User: A tyrosine near the C-terminus stands out in the binding site on this target, 5-hydroxyisourate hydrolase from Episquamata. How does the 88-residue minibinder meet it?

Target sequence: RSSLLPGREGAARGGTSSARAGGAHAGLSAWIQVASSSEGHHTYLSVHALNVLTGLPATGLAVHLSQLRDPNQAWMELMTSATSTDGRMDKSQLASLQLESGTYKLRFATGEYWQQQGLSSFYPYVEVVFTITKAERKVHVPLLLSPYSYVTYRGS

Starting binder: QEEVELELPEDPTKEELREAKENFLDRIEERYGPLGEKGREAVETFRRLVALVWADFQQSEYSPERARLFQIILQILQREPFGYVFNQ

Reply: That tyrosine, Y153, lies against L69 and I73 of the binder's third helix. The second helix covers target L50, V52, T54, G55 and L56, while its D56 hydrogen-bonds to target H48 and forms a salt bridge with target R88. All structures here are computed, and every binding outcome is judged from those models rather than measured.

User: Would you expect R48N to help this binder engage the target?

Reply: No, predicted engagement is about the same, so the parent sequence stays. R48, in the second helix, hydrogen-bonds to the backbone of target T54 and rests on G55. The shorter asparagine keeps only the G55 contact, suggesting that the bond is dispensable.

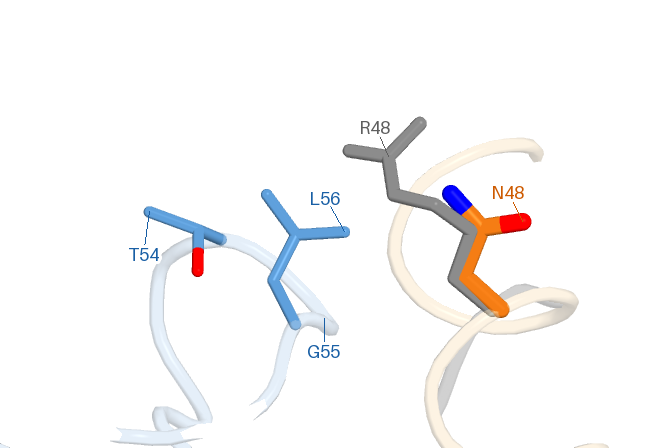
R48N beside target T54, G55 and L56, with the old side chain gray, the new one orange and the target's residues blue. These views use one predicted model apiece and draw its polar contacts as dashes; the text follows the consensus of the predictions, so the two can differ.

User: Before I order R48H with L49Y, does the pair hurt binding?

Reply: Yes, predicted binding suffers badly, and the candidate is dropped. In the parent sequence, L49 sits against target V52 and G55, next to R48. With rings at both positions, no reliable bound arrangement emerges. Crowding is plausible, but neither edit can be singled out.

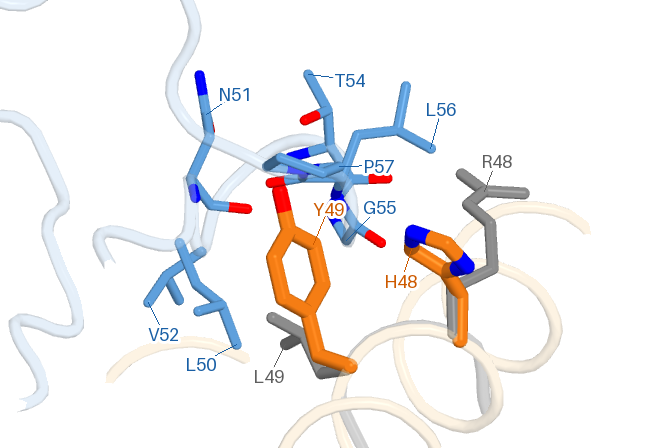
R48H and L49Y laid onto the parent sequence's pose, near target V52, T54 and G55.

User: How is binding affected by L49M?

Reply: Hardly at all in the prediction, so leucine stays. Methionine keeps the contacts with target V52 and G55 and also reaches L50. A flexible hydrophobic chain seems to fit this patch about as well as leucine.

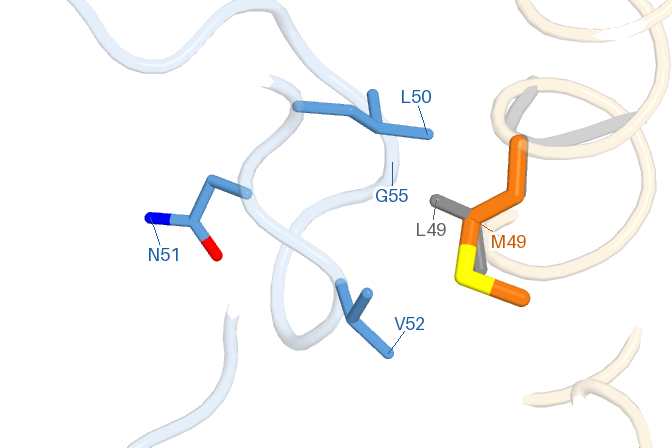
L49M beside target L50, V52 and G55.

User: Should I expect V53R with Y84I to leave binding intact, or change it?

Reply: Expect a large change for the worse, so neither is kept. Binder V53, in the second helix, grazes target L50 and Y153; Y84, in the third, brushes target L53 and Y148. The candidate has no dependable modelled placement. A long, charged arginine may suit that hydrophobic spot poorly, though losing the tyrosine ring could also matter.

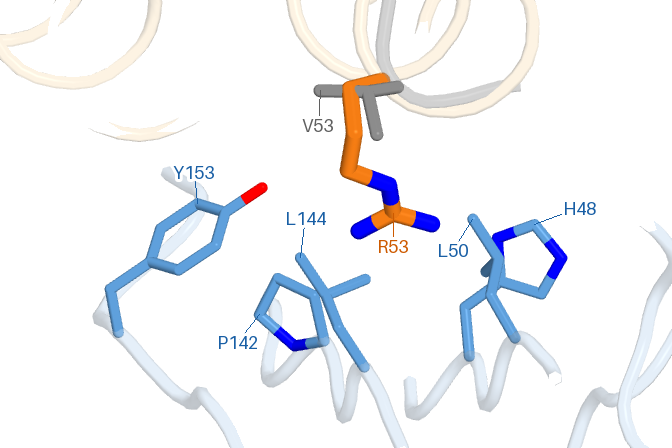
V53R laid onto the parent sequence's pose, near target L50, L144 and Y153.

User: My colleague thinks R48E with S60T binds more poorly than the parent sequence. Is that true?

Reply: Yes, predicted binding is far weaker, and the pair is discarded. Glutamate still touches target G55 but cannot donate a hydrogen bond to the T54 backbone. In the binder's loop, threonine trades serine's bond to the target G155 backbone for packing against S156. Either the charge reversal or the loop edit could be responsible.

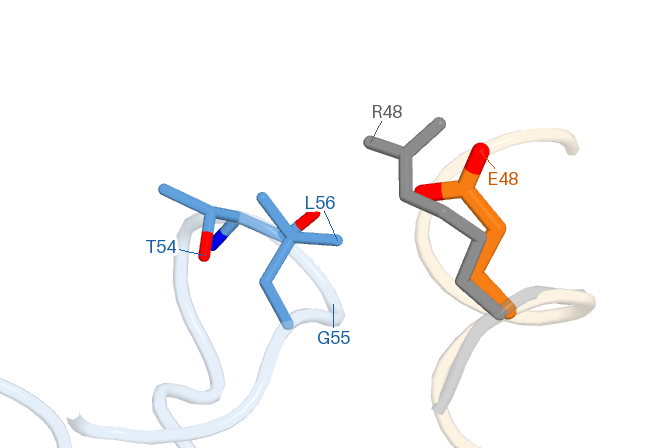
R48E beside target T54, G55 and L56.

User: I only have budget for improvements. Does R66K with L69A qualify?

Reply: It doesn't; predicted binding goes down, and the parent sequence stands. Both positions are in the third helix. R66 hydrogen-bonds to the target G155 backbone, whereas lysine only skims G155 and S156. Alanine loses leucine's packing against target Y153. Either loss could loosen this end of the interface.

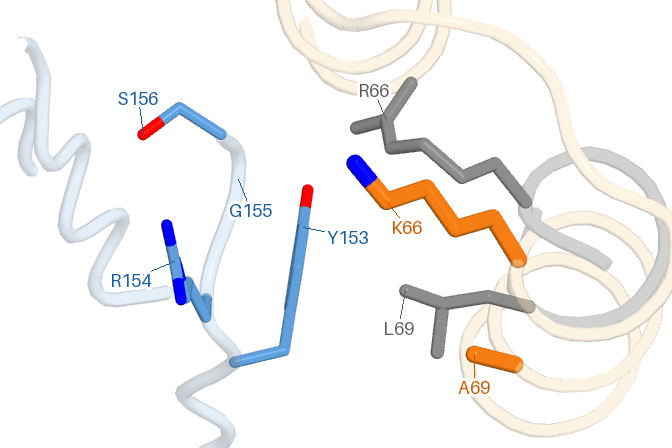
R66K and L69A beside target Y153, G155 and S156.

User: Would L49F help the binder engage?

Reply: No, it is predicted to hinder engagement severely, so L49 remains. Leucine's fit against target V52 and G55 gives way to no credible bound pose. Since methionine is tolerated, the likely problem is a broad, rigid ring pressed close to the target's backbone.

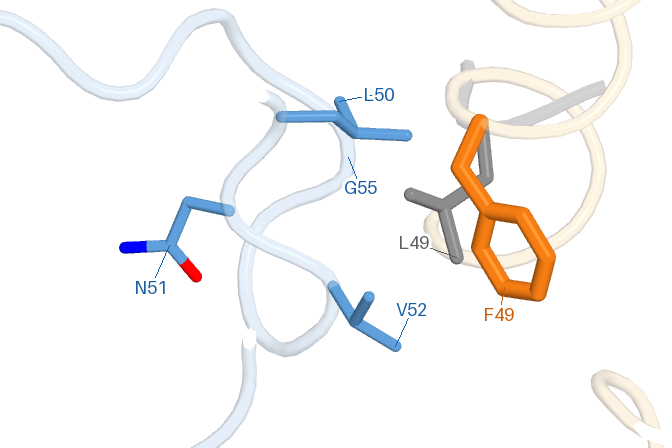
L49F beside target L50, V52 and G55.

User: Before R66Y goes on the order sheet, does it hurt binding?

Reply: No, it is essentially neutral in the model, and is not adopted. Tyrosine hydrogen-bonds to the backbone of target R154 instead of G155, and binder S60 gains a bond to the target S156 backbone. These may compensate, so positive charge seems unnecessary here.

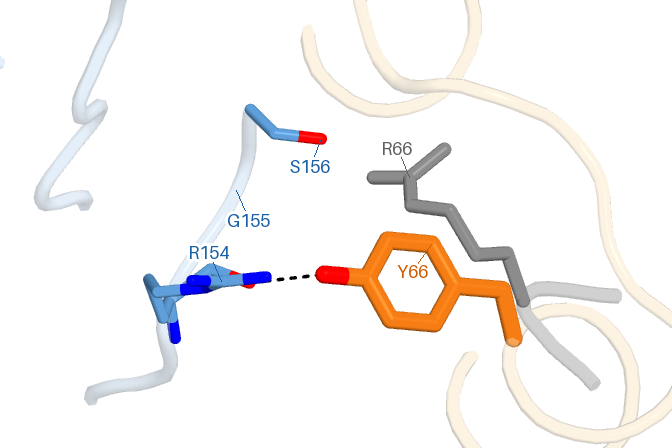
R66Y beside target R154, G155 and S156.

User: What do R48I and R66D together do to binding?

Reply: They weaken it greatly in the prediction, and both are rejected. The original arginines bond to the backbone at target T54 and G155. Neither isoleucine nor aspartate can donate such a side-chain bond, and the model finds no convincing placement. Each edit's share is unknown.

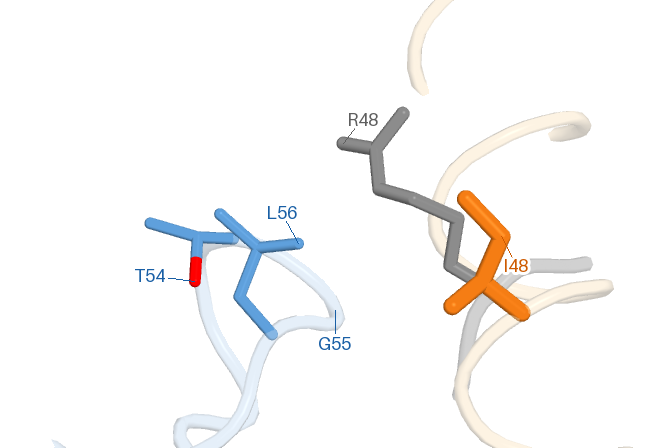
R48I beside target T54, G55 and L56.

User: Does R48K leave binding intact, or change it?

Reply: It changes predicted binding for the worse, so arginine stays. Lysine keeps the charge and the contact with target G55 but loses the T54 backbone bond. Asparagine loses that bond without penalty, so the contacts don't explain the difference.

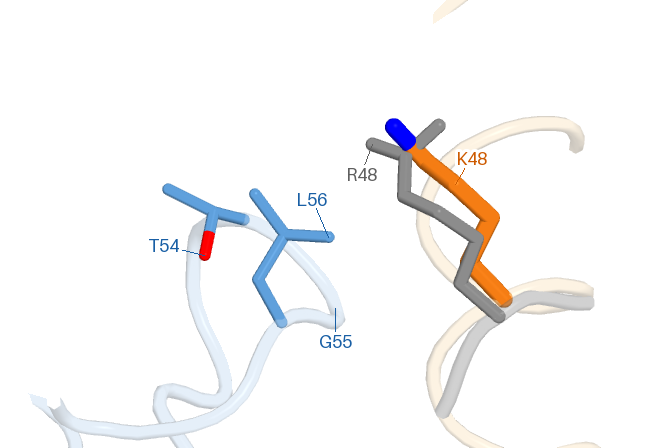
R48K beside target T54, G55 and L56.

User: Is my colleague right that T45A binds more poorly than the parent sequence?

Reply: No, predicted binding is comparable, and the parent sequence is unchanged. Threonine and alanine both rest against target T54 from the second helix, suggesting that a methyl group is enough.

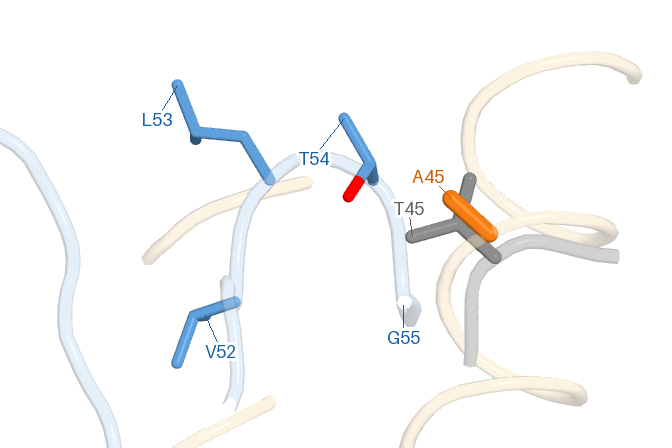
T45A beside target L53, T54 and G55.

User: If I only pay for better binding, does I73V qualify?

Reply: It qualifies; predicted binding goes up, and this becomes the parent sequence. Valine, one carbon smaller, packs against target Y153 as isoleucine does. It may sit more comfortably against the ring, but the contacts show no clear cause.

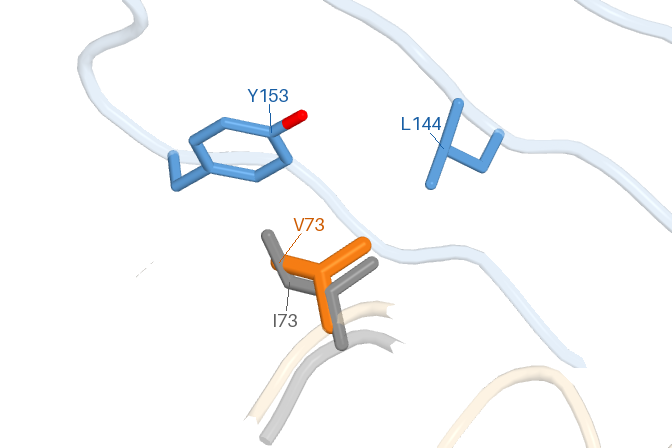
I73V beside target L144 and Y153.

User: Would you expect T45A with E80D to help engagement?

Reply: Yes, it should help according to the model, and both edits carry forward. A45 still touches target T54. In the third helix, E80 packs against target V52 and hydrogen-bonds to S146 and S149; the shorter aspartate keeps V52 and S149, gives up S146 and meets Y148. Binder V53 gains target L144, while L49 loses G55. T45A alone is neutral in the earlier background, which points toward E80D without proving it.

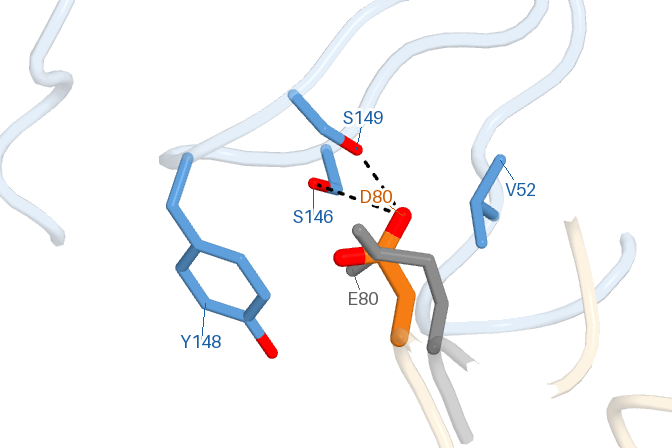
E80D beside target V52, S146, Y148 and S149.

User: Before I order P81H, does it hurt binding?

Reply: No, it improves predicted binding and joins the parent sequence. Proline, in the third helix, only brushes target V52. Histidine hydrogen-bonds to the backbone of target V52 and L53, which proline's side chain cannot do, probably anchoring that loop. Binder R48, L49 and L77 also gain packing against target L56, G55 and V52 respectively, while D80 loses V52.

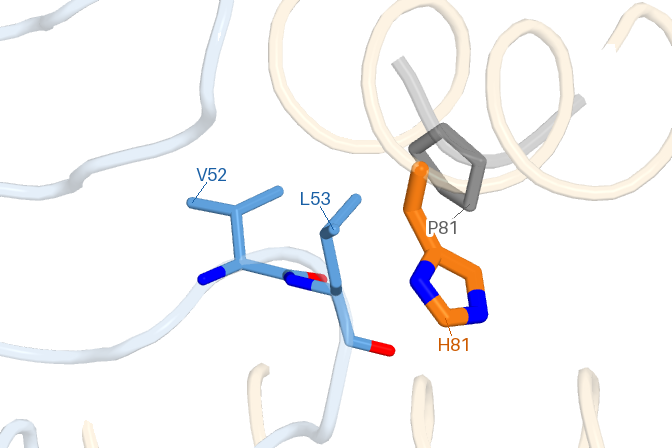
P81H beside target V52 and L53.

User: How is binding affected by E2P with S60Q?

Reply: Positively, in the prediction, and both are kept. Binder position 2 makes no lasting target contact with either residue. In the loop, glutamine gives up serine's bond to the target G155 backbone and lies against G155 and S156, while binder R66 gains packing on S156. A snugger fit at the target's tail is plausible, but the edits are not separated.

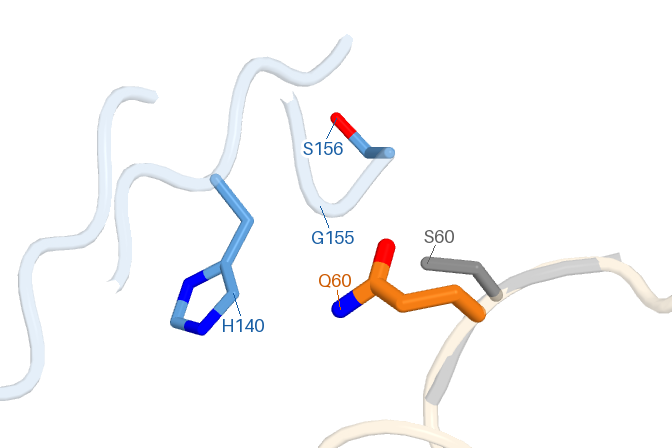
S60Q beside target H140, G155 and S156.

User: Should I expect R18E with I76E to preserve binding, or change it?

Reply: Expect a large change for the worse, so both are discarded. Position 18, in the first helix, has no stable target contact before or after. I76, in the third, lightly touches target V151, and glutamate loses that. Binder R66 also loses its hold on target G155 and S156. Added negative charge may unsettle the binder's fit, though neither edit is isolated.

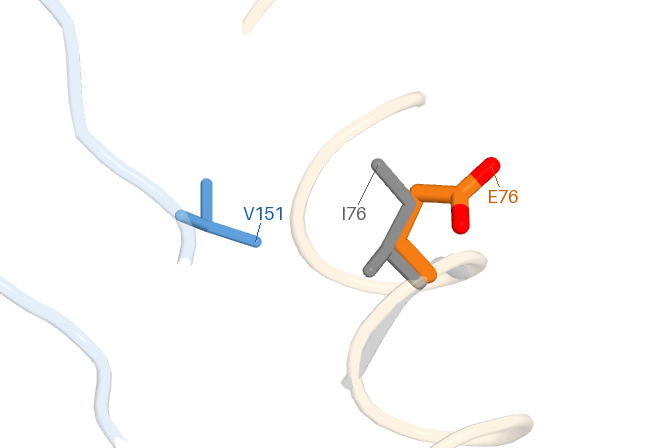
I76E beside target V151.

User: Which design comes out best overall?

Reply: The one carrying E2P, T45A, S60Q, I73V, E80D and P81H. It is predicted to bind far better than the start, with a confidently modelled interface.

Final binder: QPEVELELPEDPTKEELREAKENFLDRIEERYGPLGEKGREAVEAFRRLVALVWADFQQQEYSPERARLFQIVLQILQRDHFGYVFNQ

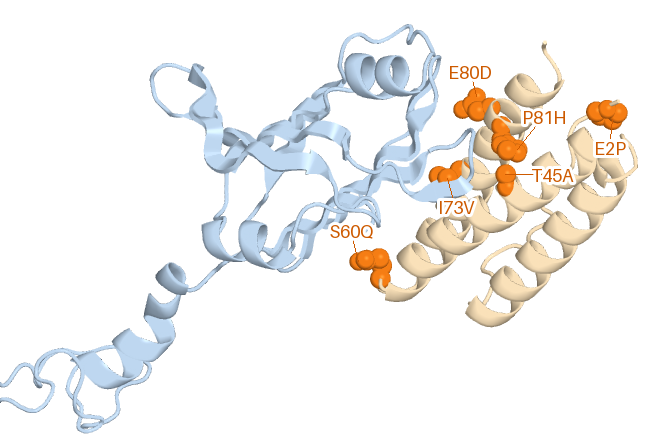
The whole final complex, with the target pale blue, the binder pale orange and side chains that differ from the start as orange spheres.

User: What does this target want from a binder?

Reply: The predictions favor a hydrophobic center without bulky rings. Binder L49, L52 and L77 cover target L50, V52, L56 and L144, with methionine acceptable at 49. L69 and V73 meet target Y153, valine being preferred to isoleucine at 73, and a small residue suffices at 45.

Around that center, they favor polar partners: binder H81 for the backbone of target V52 and L53, D80 for target S149, and D56, never varied, for target H48, H140 and R88. Arginine or asparagine serves at binder 48, and arginine or tyrosine at 66, where Q60 joins in meeting the target's tail.

They argue against phenylalanine at 49 and lysine at 48. Charged residues at 53 or 76, acidic ones at 48 or 66, and alanine at 69 also call for caution, though each appears only alongside another edit.